User: The target is an EVE domain-containing protein from Streptomyces.

Target sequence: MTIVQNWIYCLRPAQTLMDGELATKEWVSALSETLPDRELCLAARRYMEPGDRVWFYFATPVREIAALAEVRSAPYELPGGSGPRWKVAVALDPHATSALCDQPVPLVALANQHPQGVFRATAADLALLEAHAGLRRERAA

Starting minibinder sequence: SAEEDVAEAEERIDDLEALAKSANKRLLEQIRGVFFALLEYLRKGYRDPKISPAIKAKIQALIDRVERLIREVEEQIRRQ

Folding the sequences together gives this model.
């Protein structure tokens, strides 16, 4: 039995994920609608596992969580730049991303007011994220 | 804090300015869009009555910088 981890992943406005295009909220939203099976290569934590969730926080000036992806690979090292870096392949969840684009989770609603890098969501933040993403339709018994 | 938020915005501007130096037209148009979003963000911050005059001055300097960068990016787009 594997416990699904939930990661908040900060995307900076100058960051690109593929093909030299900015990973903006608009680009991610369009990608999820047109190519939802496309895998994106992300910097990773060593302990990420396939099936984990990645909640994208779009950094200043956007300051919202507005997309969700699922980790599709174990972490792997890719030589480059100034040393080895951990990477994972992820794929956007088109339904959850659509819901989050309609009702994003703003920074002011998150526990961490200064999100940087990649970190685990708190239980309270996760409940809010799942509600906005439409992932929980029934009350827990 | 307000000072941390201003420093973060400045870092984002620095990154985008550096990226623009080697960007093609399509990427320049995306960068221009992000500069407009930064401009709106900074103007909203400037209007907050709770920030200090020192922070307002820093925000004004960043607004002026982004406005200049938008003009430079628009010129680069026209030349391509």
């Amino acid at each position: 039995m594997t416990i699904v981890q939930n990661w908040i992943y900060c995307l900076r406005p100058a960051q690109t994920l593929m093909d030299g295009e900015l990973a903006t909220k608009e680009w991610v939203s369009a990608l999820s609608e047109t190519l939802p099976d496309r895998e994106l290569c992300l910097a990773a934590r060593r302990y990420m596992e396939p099936g984990d969730r990645v909640w994208f926080y779009f950094a200043t000036p956007v300051r919202e969580i507005a997309a969700l992806a699922e980790v599709r690979s174990a972490p792997y090292e890719l030589p480059g730049g100034s040393g080895p870096r951990w990477k994972v392949a992820v794929a956007l969840d088109p339904h959850a991303t659509s819901a989050l684009c309609d009702q994003p989770v703003p920074l002011v609603a998150l526990a961490n007011q200064h999100p940087q890098g990649v970190f685990r969501a708190t239980a309270a933040d996760l409940a809010l994220l799942e509600a906005h993403a439409g992932l929980r339709r029934e009350r827990a018994a | 804090s307000a000072e941390e938020d201003v420093a973060e915005a400045e870092e984002r501007i620095d990154d985008l300015e550096a990226l623009a130096k080697s960007a093609n037209k399509r990427l320049l148009e995306q960068i221009r869009g992000v500069f407009f979003a930064l401009l709106e963000y900074l103007r909203k911050g400037y209007r907050d009555p709770k920030i200090s005059p020192a922070i307002k001055a820093k925000i004004q300097a960043l607004i002026d910088r982004v406005e200049r960068l938008i003009r430079e990016v628009e010129e680069q787009i026209r030349r391509q």

Expert: Every structure and binding outcome here is predicted by computation rather than measured.

User: The binder's Glu8, in helix 1, rests against and hydrogen-bonds to target Thr60 and forms a salt bridge with target Arg63. So if I introduce E8N, does predicted binding go down?

Expert: Yes, it drops sharply, and the mutant has no reliable modelled placement. Asparagine is shorter and uncharged, so it probably cannot replace those interactions. The starting design remains the running best.

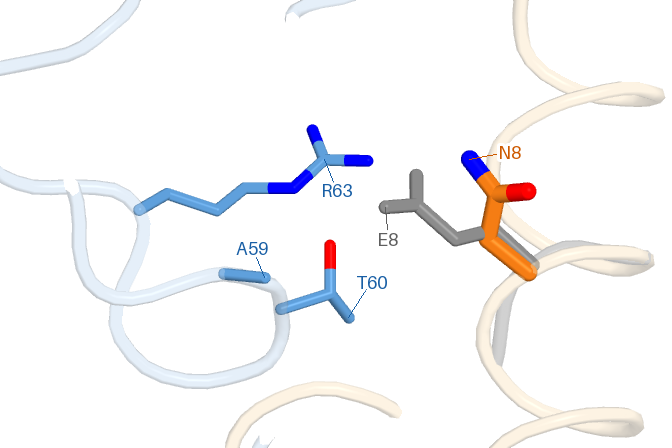
E8N is overlaid on the earlier pose near target Ala59, Thr60 and Arg63, with the old side chain gray, the new one orange and target residues blue. In every panel, a dashed line is a polar contact in that particular model; the discussion ignores those that don't recur across predictions.

User: In helix 2, binder Leu27 sits against target Leu22. Could L27E give the binder a tighter predicted hold?

Expert: No, a much looser hold is predicted, with no dependable binding arrangement. The likely cost is putting a charge, which prefers water, against a hydrophobic side chain.

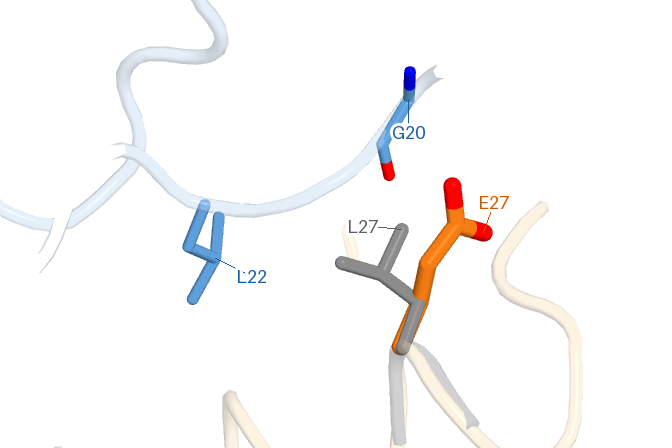
L27E is superimposed on the earlier pose beside target Gly20 and Leu22.

User: Binder Leu38, further along helix 2, leans on target Pro61. Does L38H compromise modelled recognition of the target?

Expert: Yes, predicted recognition is badly compromised, and the binder's position becomes uncertain. Histidine's polar, rigid ring may be a poor match for the nonpolar face of the proline.

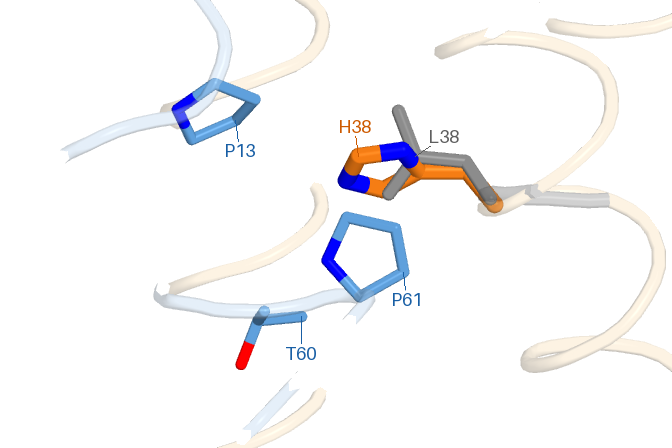
L38H is laid onto the earlier pose with target Pro13, Thr60 and Pro61.

User: If I introduce L38S at that same Pro61 contact, does predicted binding go down?

Expert: Yes, it falls steeply, again without a trustworthy placement. Serine is small and polar, and presumably leaves the proline uncovered.

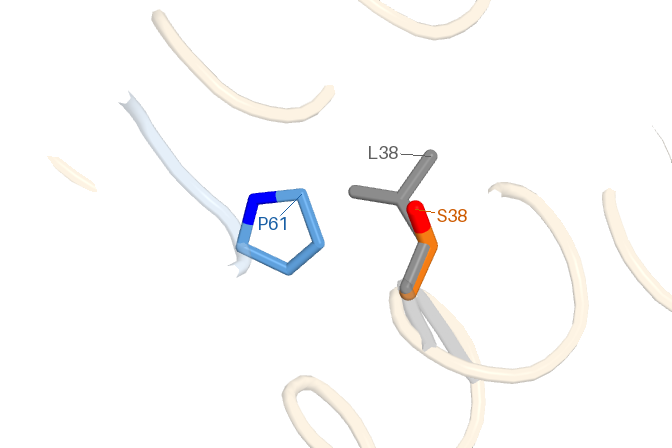
L38S is overlaid on the earlier pose next to target Pro61.

User: Binder Ile31, in helix 2, only grazes target Leu22. Could I31Y tighten the modelled hold?

Expert: No, the predicted hold is looser. The binder docks differently, with Tyr31 against target Ala109 and Leu128 and hydrogen-bonded to target His132. The large ring may not fit the original interface, and its new contacts apparently do not compensate.

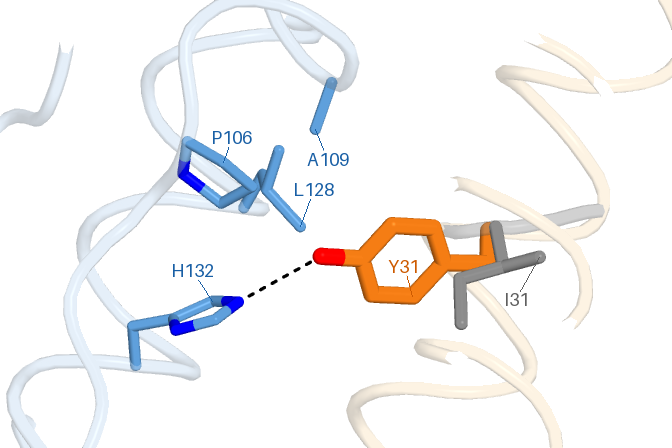
I31Y appears with target Pro106, Ala109, Leu128 and His132, with the old binder laid onto the new pose.

User: Binder Asp15, in helix 1, just brushes target Ala14. Does D15E compromise predicted recognition?

Expert: No, recognition is predicted to improve. Glu15 forms a salt bridge with target Arg12. The charge is unchanged, so the gain probably comes from the extra methylene, which lets the carboxylate reach the arginine. D15E becomes the running best.

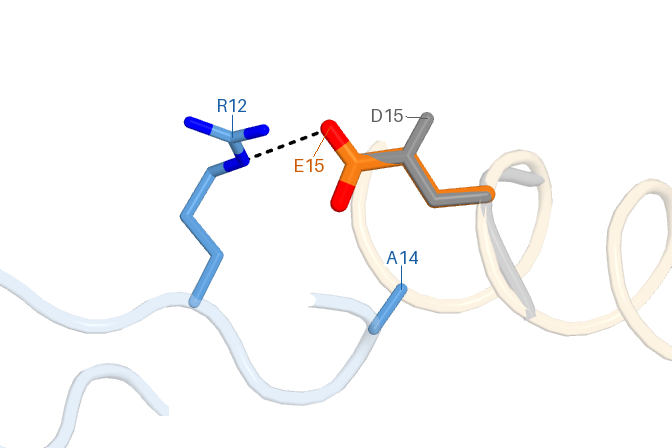
D15E is shown with target Arg12 and Ala14.

User: The binder's own Arg12, in helix 1, touches target Pro13 and lies near the target's Arg12. So if I add R12D, does predicted binding go down?

Expert: No, it goes up. Asp12 keeps the Pro13 contact and forms a salt bridge with target Arg12, so relief of repulsion between like charges is a likely cause. Binder Leu27 also picks up target Glu21, while binder Glu8 lets go of target Thr60 and Arg63. The running best is now R12D+D15E.

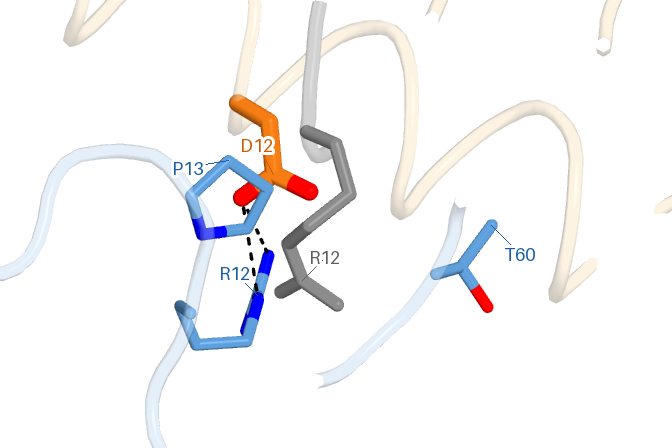
R12D is shown among target Arg12, Pro13 and Thr60.

User: Binder Asp12 now pairs with target Arg12 and touches Pro13. Could D12Q give a tighter predicted hold?

Expert: No, the modelled hold stays similar. Gln12 still touches Pro13 and trades the salt bridge for a hydrogen bond to the backbone of target Thr60. Binder Glu8 recovers its earlier contacts, and binder Leu27 loses target Glu21. Since a neutral residue does about as well, removing the arginine may matter more than adding an acid. The running best keeps Asp12.

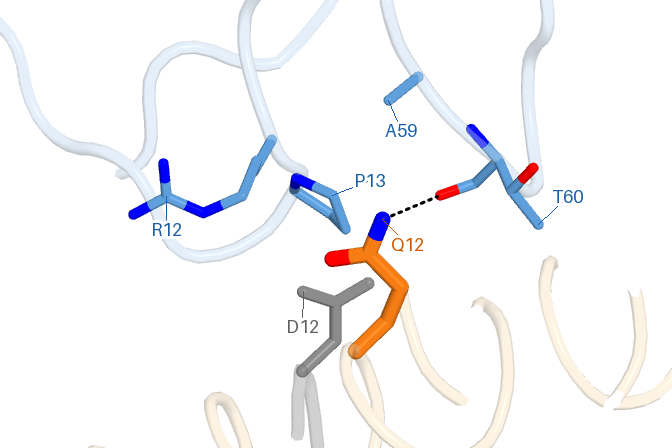
D12Q is shown with target Arg12, Pro13, Ala59 and Thr60.

User: Binder Asp5, early in helix 1, makes a salt bridge with target Arg63. Does D5E compromise modelled recognition?

Expert: No, predicted recognition is essentially unaffected. Glu5 makes the same salt bridge, which suggests that extra length adds little when the partner is already within reach. Asp5 stays.

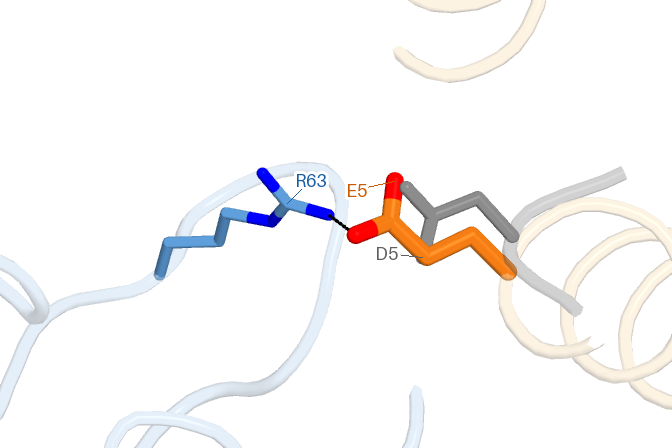
D5E is shown beside target Arg63.

User: In the running best, Leu16 of helix 1 nestles against target Pro13 and Ala14. If I introduce L16A, does predicted binding go down?

Expert: Yes, it drops a long way. Ala16 scarcely reaches Ala14, and binder Leu27 and Gln30 stop packing against target Glu21. Binder Glu8 regains target Thr60 and Arg63, but that seems not to offset the lost hydrophobic bulk.

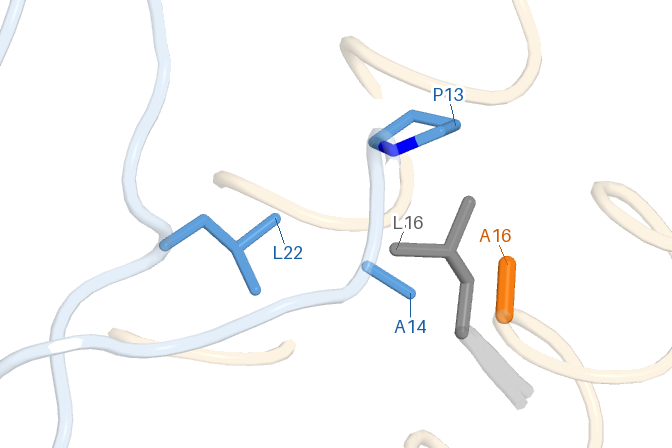
L16A is shown with target Pro13, Ala14 and Leu22.

User: Back at binder Leu38, which covers target Pro61, could L38R tighten the predicted hold?

Expert: No, a far looser hold is expected. Arg38 finds no stable partner, the binder shifts, and its Leu19 comes away from target Ala14. Together with histidine and serine, this suggests that Pro61 needs a nonpolar neighbor.

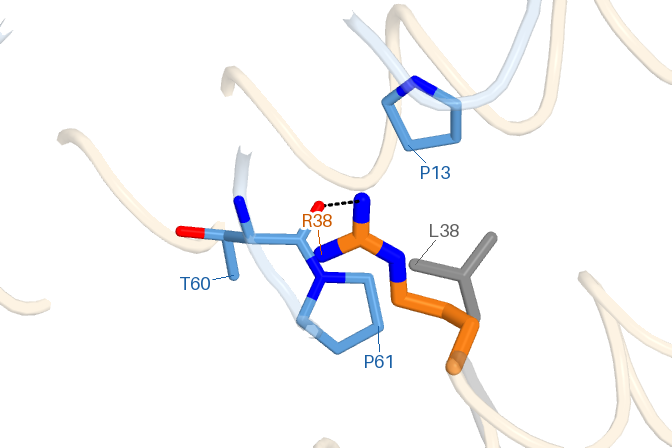
L38R is shown near target Pro13, Thr60 and Pro61.

User: Does L16H, replacing the binder leucine on target Pro13 and Ala14, compromise predicted recognition?

Expert: Yes, severely, and no convincing complex emerges from the prediction. Histidine offers bulk, but its flatness and polarity probably suit this nonpolar patch poorly.

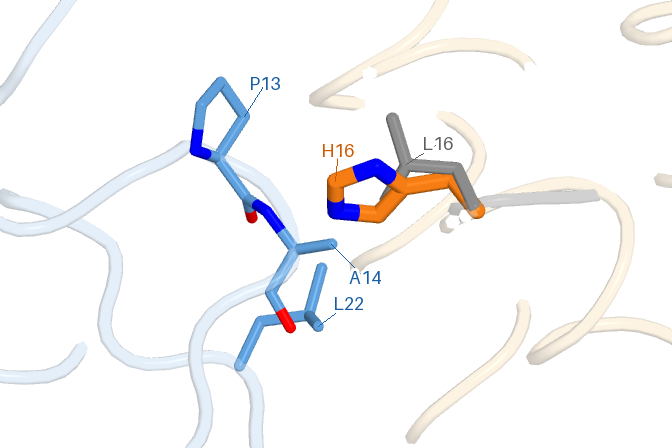
L16H is superimposed on the earlier pose with target Pro13, Ala14 and Leu22.

User: Binder Gln30, in helix 2, lies against target Glu21 and Leu22 and hydrogen-bonds to the Leu22 backbone. So if I introduce Q30N, does predicted binding go down?

Expert: Yes, it drops heavily. Asn30 only skims those residues, and the hydrogen bond is gone. Binder Leu19 also loses target Ala14, and binder Leu27 loses target Glu21. The amide group is the same, but on a shorter side chain it apparently cannot reach the backbone.

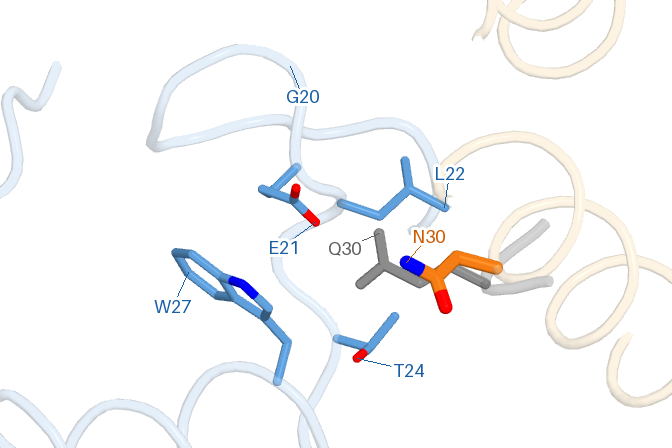
Q30N is shown with target Gly20, Glu21, Leu22, Thr24 and Trp27.

User: Binder Arg26, in helix 2, forms a salt bridge with target Glu21. Could R26L give a tighter modelled hold?

Expert: No, the predicted hold loosens. Leu26 makes no lasting contact with the target. Leucine cannot pair with a carboxylate, so the missing salt bridge is the simplest explanation.

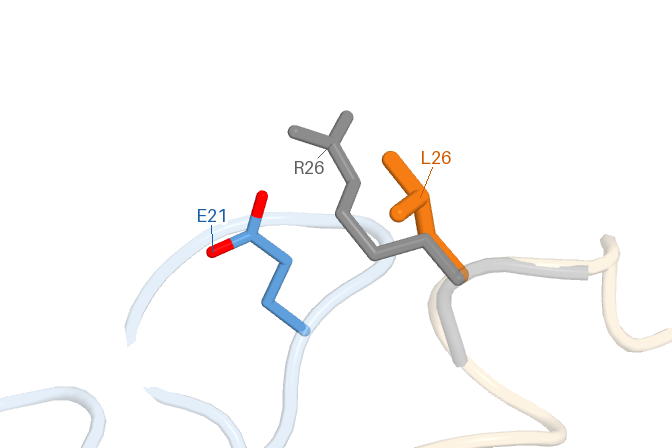
R26L is shown beside target Glu21.

User: Binder Gly33, in helix 2, has no consistent contact with the target. Does G33P compromise predicted recognition?

Expert: Yes, modelled recognition is compromised. Pro33 has no regular partner either, so direct contacts do not explain it. Binder Leu19 and Leu27 lose target Ala14 and Glu21 respectively, although binder Glu8 and Glu11 gain contacts. Proline lacks the backbone NH that helical hydrogen bonding needs, so it may distort helix 2.

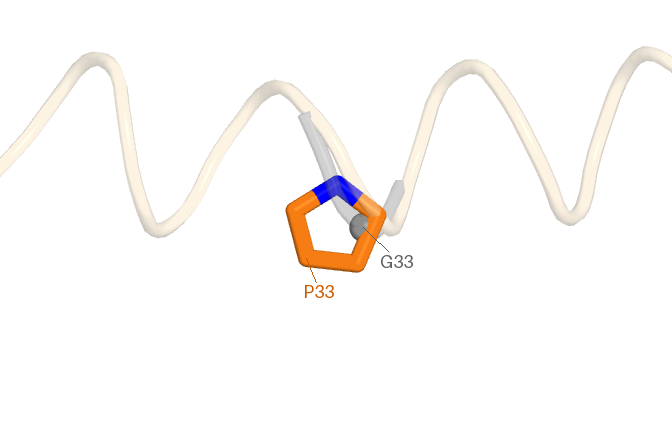
G33P is shown with no target residue close enough to draw.

User: If I introduce L16V where the binder meets target Pro13 and Ala14, does predicted binding go down?

Expert: Yes, it drops, though less than with alanine or histidine. Val16 still touches both residues, binder Glu8 regains target Thr60 and Arg63, and binder Leu27 loses target Glu21. Valine is nonpolar, but it is shorter than leucine and less favorable in a helix, either of which could explain the loss.

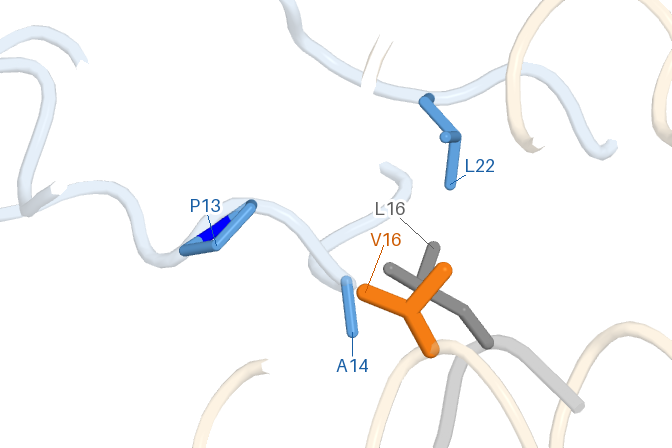
L16V is shown against target Pro13, Ala14 and Leu22.

User: Could L16F, at that same contact with Pro13 and Ala14, tighten the predicted hold?

Expert: No, the computed hold is much looser, and the binder cannot be placed with any certainty. The aromatic ring is probably too bulky. Across the mutants at this position, size and shape appear to matter as well as hydrophobicity.

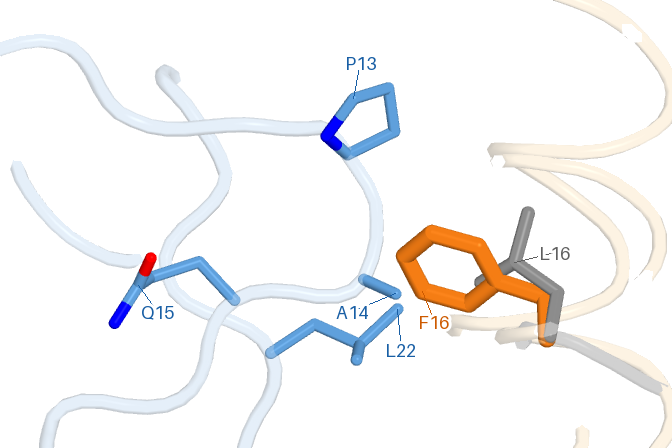
L16F is overlaid on the earlier pose with target Pro13, Ala14, Gln15 and Leu22.

User: Binder Gln30 contacts target Glu21 and Leu22, including the Leu22 backbone. Does Q30R compromise modelled recognition?

Expert: Yes, predicted recognition suffers greatly. Yet Arg30 keeps the backbone hydrogen bond and engages the target widely, with a salt bridge to Glu21, packing against Leu22 and Trp27, and a hydrogen bond to Thr24. Those contacts do not explain the result. As with Q30N, binder Leu19 loses target Ala14 and binder Leu27 loses target Glu21, so a change of length may disturb the surrounding fit.

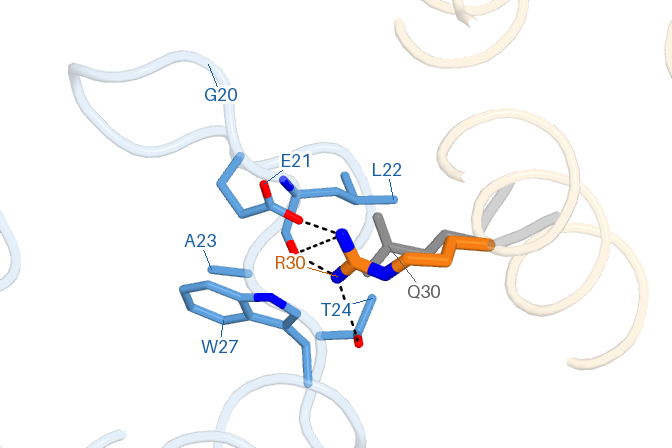
Q30R is shown with target Gly20, Glu21, Leu22, Ala23, Thr24 and Trp27.

User: Binder Leu19, in helix 1, rests on target Ala14. So if I add L19K to R12D+D15E, does predicted binding go down?

Expert: No, it goes up. Lys19 keeps Ala14 and also reaches target Leu22. No salt bridge appears, so its long hydrocarbon stem may be doing the packing while the charged tip stays in water. L19K joins the running best.

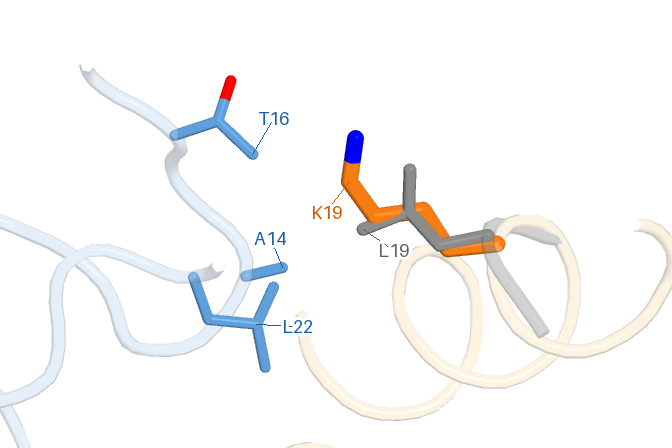
L19K is shown with target Ala14, Thr16 and Leu22.

User: Which design comes out best overall?

Expert: R12D+D15E+L19K, which is predicted to bind far better than the starting design and has a confidently modelled interface.

Final sequence: SAEEDVAEAEEDIDELEAKAKSANKRLLEQIRGVFFALLEYLRKGYRDPKISPAIKAKIQALIDRVERLIREVEEQIRRQ

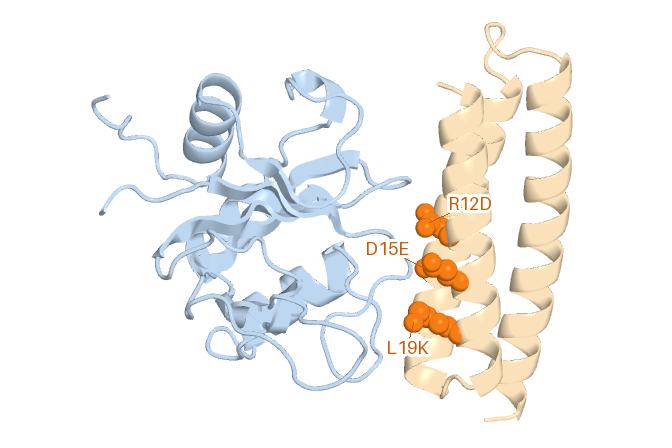
The whole final complex shows the target in pale blue and the binder in pale orange, with the side chains changed by R12D+D15E+L19K as orange spheres.

User: What does this target want from a binder?

Expert: The predictions favor an acidic face on helix 1 opposite the target's arginines. In the final model, binder Asp5 pairs with target Arg63, while binder Glu11 and Asp12 pair with target Arg12, which binder Glu8 also contacts. Position 5 accepts either acid, and position 12 accepts aspartate or glutamine. Glutamate is preferred to asparagine at 8 and to aspartate at 15, although Glu15 ends up against target Ala14 without its earlier salt bridge.

They also favor closely fitted packing on the target's loops: binder Leu16 on Ala14 and Leu22, binder Leu27 on Glu21 and Leu22, binder Leu38 on Pro61, and a long lysine at 19 spanning Ala14 and Leu22. On helix 2, Arg26 supplies the charge for target Glu21, and Gln30 seems to have the length that suits the target's Leu22 backbone. Binder Tyr41 covers target Thr60 and Pro61 and hydrogen-bonds to Arg63, though no mutant tests it.

The predictions argue against arginine at binder position 12, polar or charged replacements for the leucines at 16, 27 and 38, and shrinking or enlarging the side chains at 16 and 30. They also disfavor leucine at 26, a bulky tyrosine at 31 and proline at 33, within helix 2.